Interviewer: The target is the GH18 domain-containing protein from Alistipes sp. An66.

Target sequence: MITSCAKDAMEPQVDAAVVSTTRAYGDKTPKVMAYIEVNDTNPLNAMLYRMDGEPFIDIVTIFAANIRANGTEPQLWLNDNVTKILVPDAGSTTTGHYKYVQPIRQDGGKVLMTILGDHQRVGVANLTEANQEKFAEILAWAVEEYQLDGIDFDDVHI

Starting binder: MEEIKSEDADFRLTDIDGTELFGFLEGDKLRIFKKDGTEVAKANIIDESDDGLSIKLSSPPIKLD

The two are predicted to dock like this:
Amino acid sequence: MITSCAKDAMEPQVDAAVVSTTRAYGDKTPKVMAYIEVNDTNPLNAMLYRMDGEPFIDIVTIFAANIRANGTEPQLWLNDNVTKILVPDAGSTTTGHYKYVQPIRQDGGKVLMTILGDHQRVGVANLTEANQEKFAEILAWAVEEYQLDGIDFDDVHI
Amino acid sequence: MEEIKSEDADFRLTDIDGTELFGFLEGDKLRIFKKDGTEVAKANIIDESDDGLSIKLSSPPIKLD
């Protein structure tokens, strides 16, 4: 009987199926994350390459926005290039995230925005509880507003 | 210009037009070539594991306009 049929590599036919999946074309490995430094790089570069019919780059990280002080409140700061990628012109549905984010997500990729701390004055660890809630609300708003899949906190990579 | 041997590539890719491309992990770089050896893209490898690869594009075909 085959009560252990879920066992990986036990039966000849099961073994063949399991073994055939390692490092072959059509099996997407590795999972690829690309950091897009937006000062000179278009995020749509993430869509240029296919591996076995699927996007080669699985996760795109827009690098980067900052958290800054505005008086006593945390504030999300975008430079001109990040703004161009995320913020549509007034009334536009062909600029900002419509142009640079939605195509990637519709293609199956995930799009994150990296947050760098304000290394001069404001870090996540220094916020009061009220300001931590305010910052969390700002990030939740940004994910929805910019049509992102999430946020990447980069105090390790860079 | 030396033709790329597909069996040597770490990744076999296609571009949006269906052109074959070949990716190579060389030290801390990922380099992507056409069959004829023309380099079309380069990235820095930030992190590499058995099932994960983090890169930063360093020679992107598409500039931010």
């Amino acid at each position: 009987m085959i009560t252990s049929c879920a066992k990986d590599a036990m039966e000849p036919q099961v073994d063949a199926a399991v073994v055939s999946t390692t490092r072959a074309y059509g099996d997407k490995t590795p999972k690829v994350m690309a950091y897009i430094e937006v000062n000179d790089t278009n995020p749509l570069n993430a869509m240029l390459y296919r591996m076995d019919g699927e996007p080669f780059i699985d996760i795109v990280t827009i690098f980067a926005a900052n958290i800054r002080a505005n008086g006593t409140e945390p504030q999300l700061w975008l430079n001109d290039n990040v703004t161009k990628i995320l913020v549509p012109d007034a009334g536009s549905t062909t600029t900002g995230h419509y142009k640079y984010v939605q195509p990637i997500r519709q293609d199956g990729g995930k799009v994150l925005m990296t947050i760098l701390g304000d290394h001069q004055r404001v870090g996540v660890a220094n916020l009061t509880e009220a300001n931590q809630e305010k910052f969390a609300e700002i990030l939740a708003w940004a994910v929805e507003e910019y049509q992102l899949d999430g946020i990447d906190f980069d105090d390790v990579h860079i | 210009m030396e033709e790329i041997k597909s069996e040597d590539a770490d990744f076999r890719l296609t571009d949006i037009d269906g052109t074959e491309l070949f990716g190579f992990l060389e030290g801390d770089k990922l380099r992507i070539f056409k069959k004829d050896g023309t380099e079309v893209a380069k990235a820095n490898i930030i992190d590499e594991s058995d099932d994960g690869l983090s890169i930063k594009l360093s020679s992107p075909p598409i500039k931010l306009d």

Designer: All structures and binding effects here are predicted rather than measured, and may be mistaken.

Interviewer: Would I16M with A41L tighten or loosen the binder's grip on the target?

Designer: Neither, likely, so the starting design remains the baseline. In a binder loop, M16 keeps isoleucine's contact with target L48 and also reaches M47. On strand 4, L41 rests against target Y49, which alanine only grazes. The extra hydrophobic contact brings no clear predicted gain.

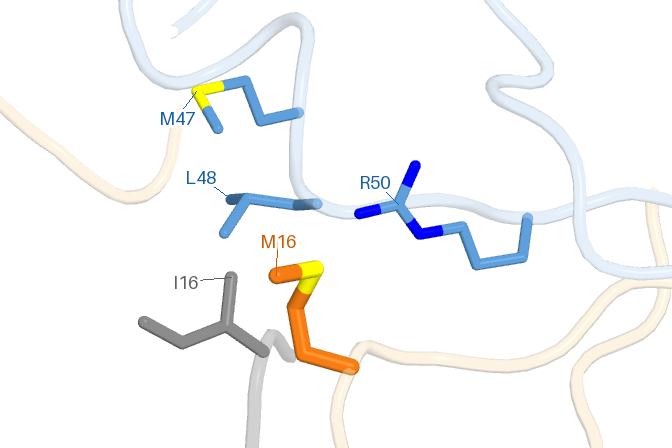
I16M beside target M47, L48 and R50, with the old side chain gray, the new one orange and target residues blue. Only one of the repeated predictions is pictured each time, with dashes for its possible hydrogen bonds; a bond that most other predictions lack is treated as absent in the text.

Interviewer: How would binding shift if the binder took on G52N and L64Y?

Designer: It would probably strengthen, and this mutant becomes the baseline. Near the binder's C-terminus, L64 lies against target V38, N42, N81, I85 and Y100. Tyrosine keeps most of those neighbors, adds T41 and P43, and hydrogen-bonds to the backbone of V38 and T41. Position 52 only brushes target P30 and K31 either way, so I suspect the tyrosine matters more, though the swaps come together.

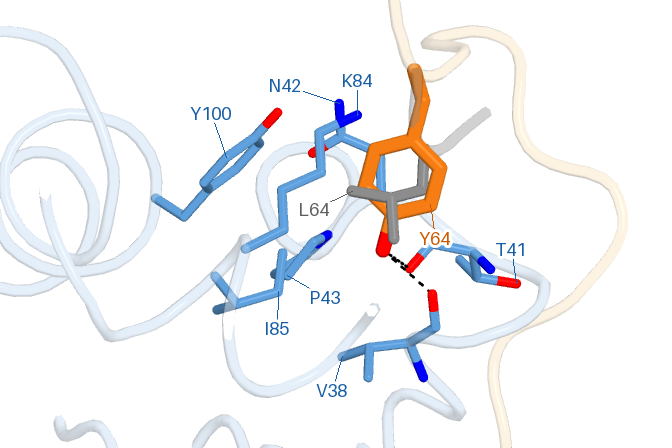
L64Y among target V38, T41, N42, P43, I85 and Y100.

Interviewer: Give me a call on F11R with Y64N: keep, cut, or indifferent?

Designer: Cut; predicted binding worsens. On binder strand 1, F11 covers target P30, M51 and F56, while arginine retains just P30. N64 touches only target N42 and loses the tyrosine's hydrogen bonds. Both swaps remove a ring from a largely nonpolar patch, so either could be responsible.

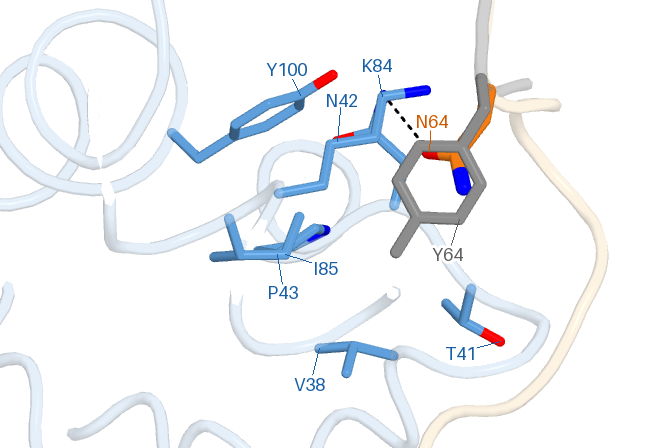
Y64N with target V38, T41, N42, P43, I85 and Y100.

Interviewer: How would I46L and K56P change the interaction?

Designer: They would weaken it sharply, by the prediction. Binder L46 gains a contact with target Y35, but P56 loses lysine's salt bridge to target E37. Position 56 sits in strand 5, which pairs with the target's own strand. Proline lacks a backbone NH and fits strands poorly, so it may disturb that pairing too.

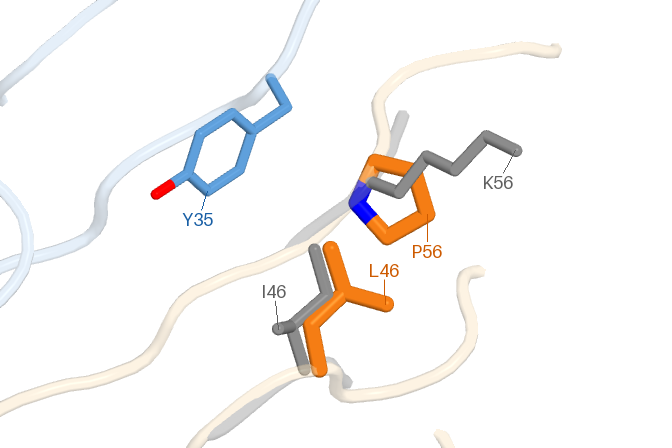
K56P and I46L near target Y35, with the old binder laid onto the new pose.

Interviewer: Would T14A with L30N tighten or loosen the grip?

Designer: Loosen it a great deal, most likely. Binder position 14 keeps its backbone hydrogen bond to target R50 as alanine. On strand 3, L30 leans on target F56, whereas asparagine finds no stable partner. Losing that hydrophobic contact is a plausible cause, although alanine also favors strands less than threonine does.

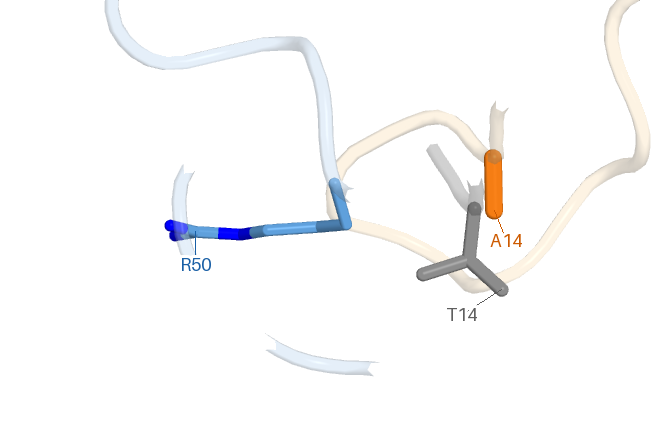
T14A beside target R50.

Interviewer: What happens to binding with L21K and N52L?

Designer: It would probably not shift, so the baseline stands. On binder strand 2, K21 contacts target Y49 as leucine does, presumably through the nonpolar stem of its side chain. L52 settles against target K31, which asparagine only skims, without an evident net benefit.

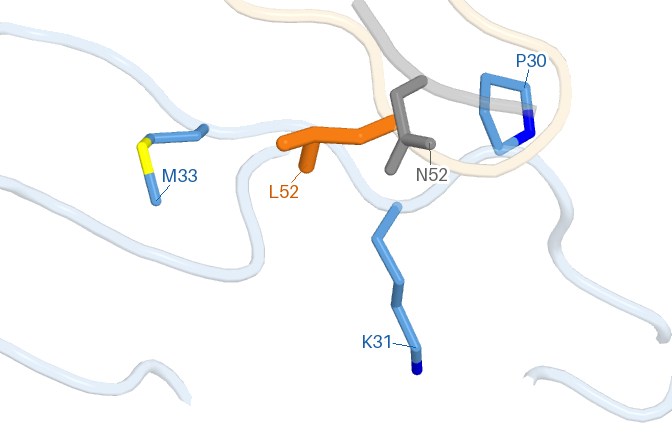
N52L near target P30, K31 and M33.

Interviewer: Keep, cut, or indifferent on F11Y plus L30M?

Designer: Indifferent; predicted binding is flat, and neither swap carries forward. Binder Y11 covers target P30, M51 and F56 just as phenylalanine does, and M30 still meets F56. Preserving a ring at 11 and a hydrophobic chain that reaches F56 seems sufficient.

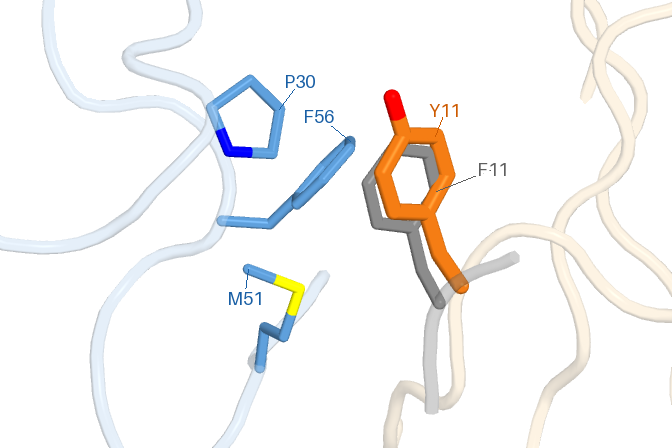
F11Y against target P30, M51 and F56.

Interviewer: How would L13Y and I62Q affect the interaction?

Designer: They are predicted to weaken it greatly. On binder strand 1, L13 nestles against target R50, M51 and F56; tyrosine keeps F56 but trades the others for Y49. In the binder's tail, I62 contacts target N42, L44, N45 and L48, while glutamine merely grazes N45. The whole binder shifts, perhaps because of bulk at 13, lost hydrophobic contact at 62, or both.

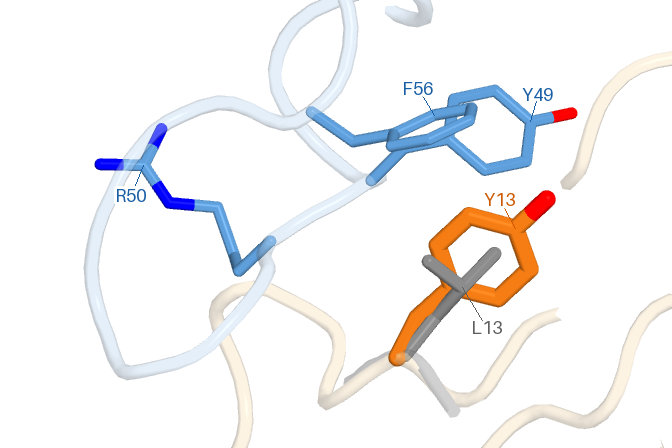
L13Y near target Y49, R50 and F56, with the old binder laid onto the new pose.

Interviewer: Would L57F with P61A tighten or loosen the grip?

Designer: Tighten it, the prediction says, making this the new baseline. On binder strand 5, L57 touches target I36 and N45, and phenylalanine extends that reach to target Y49 and I57. A61 gives up proline's contact with target L48 but gains a backbone hydrogen bond to N45. The ring plausibly fills a hydrophobic recess better, though both swaps may contribute.

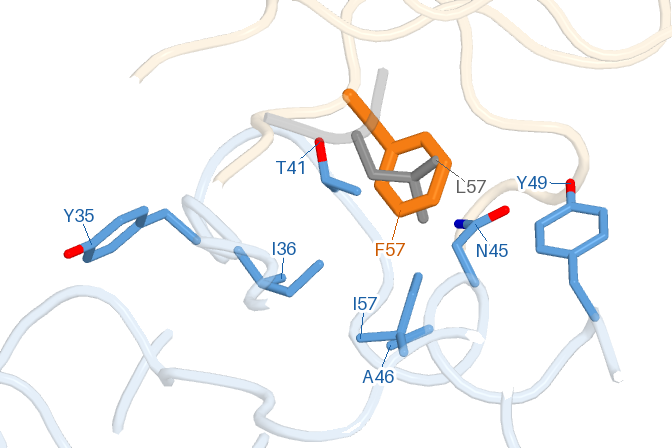
L57F among target I36, N45, Y49 and I57.

Interviewer: How would binding respond to L53Y and I62S?

Designer: It would likely weaken. Binder Y53 preserves strand 5's backbone bonds to target K31 and M33 and still touches P30, but loses V32. S62 gives up isoleucine's close fit against target L44, N45 and L48, along with its backbone bond to N45. As with glutamine, a polar side chain seems poorly suited there.

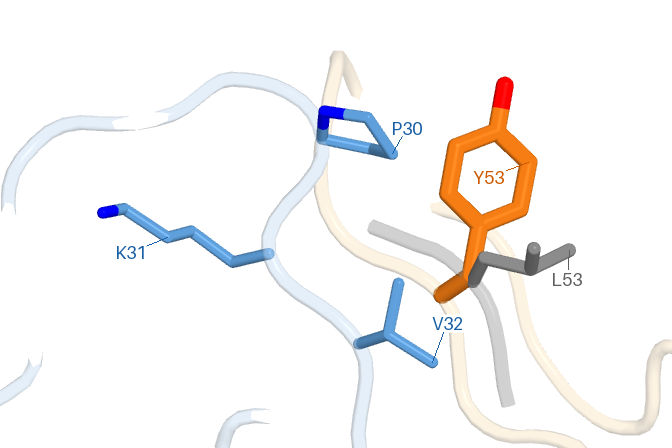
L53Y beside target P30, K31 and V32.

Interviewer: Your call on D28E with P60F: keep, cut, or indifferent?

Designer: Cut; binding is expected to worsen. Binder loop position 28 has no lasting target contact with either acid. P60 sits against target T41 and N45, while phenylalanine retains only N45, and nearby binder F57 loses target I36 and N45. Proline's compact, rigid ring may help position this stretch.

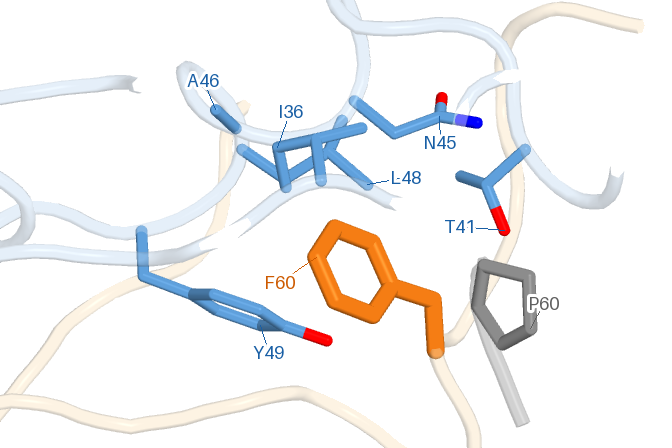
P60F near target T41 and N45.

Interviewer: What would I32D and Y64H do to the interaction?

Designer: They would probably weaken it severely. On binder strand 3, D32 keeps isoleucine's contact with target Y49 and even adds a hydrogen bond, but partly burying a charge can be costly. H64 only brushes target N42 and Y100, losing tyrosine's snug fit and its bonds to the target backbone. I can't separate the two effects.

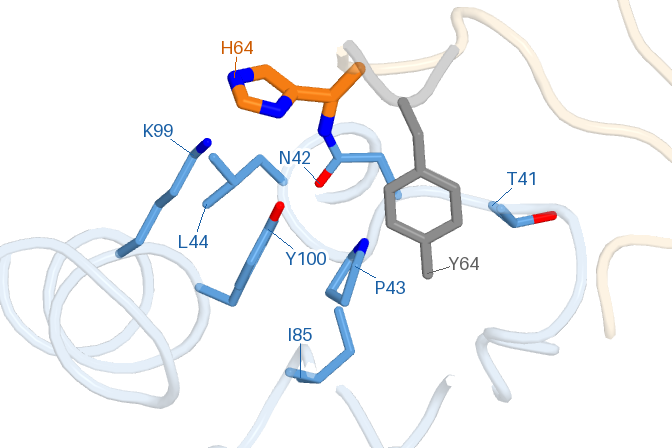
Y64H near target T41, N42, P43, I85 and Y100.

Interviewer: Is the grip tighter or looser with L30I and A61P?

Designer: Looser, as modelled. Binder I30 loses leucine's contact with target F56, suggesting that shape matters alongside hydrophobicity. The restored P61 keeps the backbone bond to target N45 and nestles against N45, L48 and Y49. However, the binder shifts and its F57 loses N45 and Y49, so those local gains may come at a price.

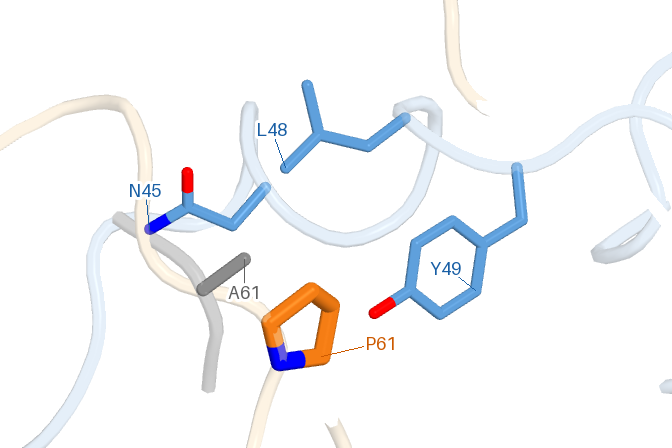
A61P beside target N45, L48 and Y49.

Interviewer: How would binding shift with K56P and F57L?

Designer: It would likely fall steeply. Binder P56 again forfeits the salt bridge to target E37. L57 gains target A46 and a backbone bond to Y35, but loses target Y49 and I57. Leucine is present here in earlier baselines, while both P56 mutants fare badly, so proline is my main suspect.

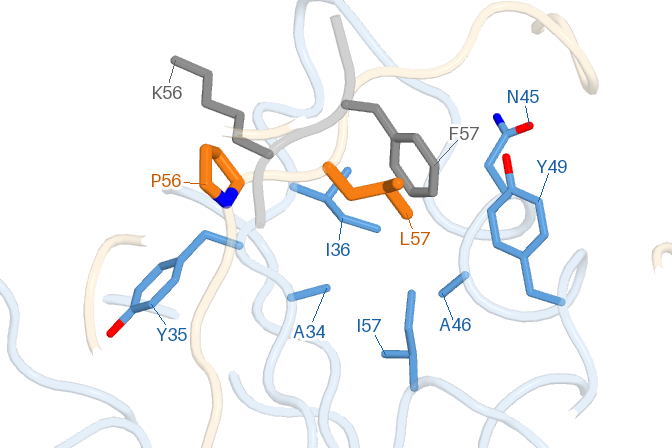
F57L and K56P near target Y35, I36, N45, A46, Y49 and I57.

Interviewer: Keep, cut, or indifferent on L53F and Y64F?

Designer: Cut; computed binding worsens. Binder F53 retains leucine's contacts with target P30 and V32, and its backbone bonds. F64 keeps most of tyrosine's neighbors and adds target K84, but loses V38 and, lacking a hydroxyl, the bonds to the V38 and T41 backbone. That points to the hydroxyl, although bulk at 53 could also hurt.

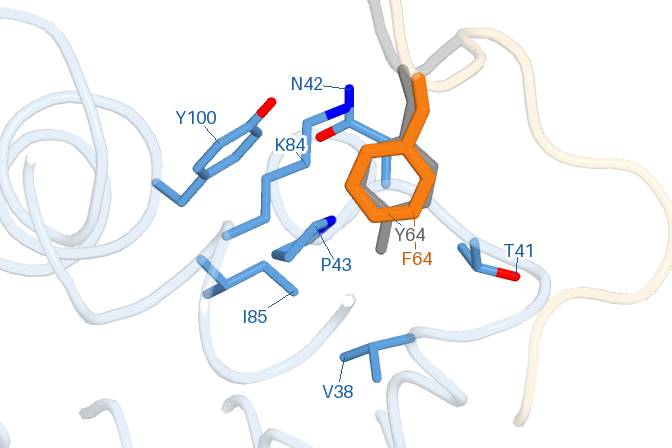
Y64F among target V38, T41, N42, P43, K84, I85 and Y100.

Interviewer: How would L13Q and D50Q change the interaction?

Designer: They are expected to weaken it drastically. The binder has no reliable predicted placement, so I can't describe new contacts. In the baseline, its L13 fits against target R50, M51 and F56, while loop residue D50 only skims target T29. That makes the polar swap at 13 the likelier cause.

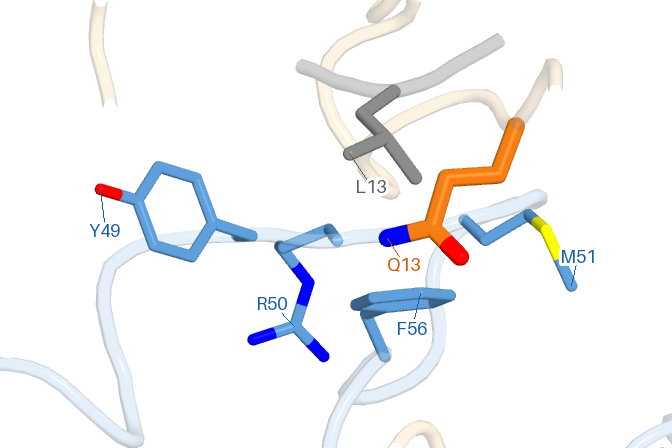
L13Q near target Y49, R50, M51 and F56, with the mutant laid onto the baseline's pose.

Interviewer: Which design comes out best overall?

Designer: The one carrying G52N, L57F, P61A and L64Y. It is predicted to bind far better than the start, with a confidently modelled interface.

Final binder: MEEIKSEDADFRLTDIDGTELFGFLEGDKLRIFKKDGTEVAKANIIDESDDNLSIKFSSPAIKYD

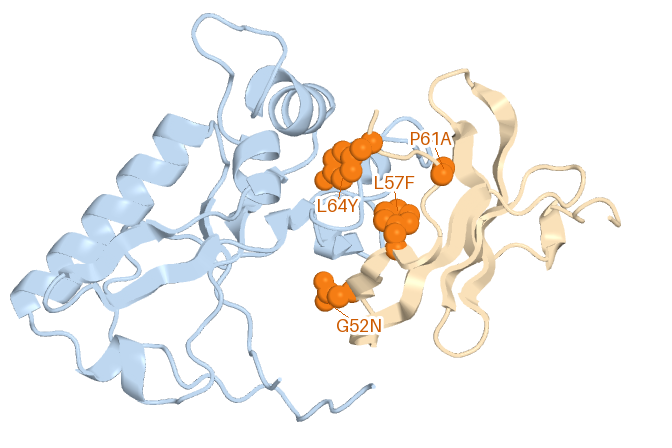
The whole final complex, with the target pale blue, the binder pale orange and side chains that differ from the start as orange spheres.

Interviewer: What does this target want from a binder?

Designer: The predictions favor a paired strand supported by well-fitted hydrophobic side chains, though with swaps made in pairs, each position's role is an inference. Binder D51, L53 and I55 bond through their backbones to target K31, M33 and Y35, and binder K56 adds a salt bridge to E37.

Around target M51 and F56, they favor phenylalanine or tyrosine at binder position 11, leucine at 13, and leucine or methionine at 30. Target Y49 appears to suit isoleucine at 32 and phenylalanine at 57. Along the binder's tail, they favor proline at 60 and alanine at 61 by target N45, isoleucine at 62 against L44 and L48, and tyrosine at 64, which combines ring contacts with hydrogen bonds to the target backbone.

Binder positions 16, 21, 41 and 52 look more forgiving. The predictions argue against proline at 56, polar replacements at 13, 30, 32 or 62, rings at 13, 53 or 60, and giving up the tyrosine at 64.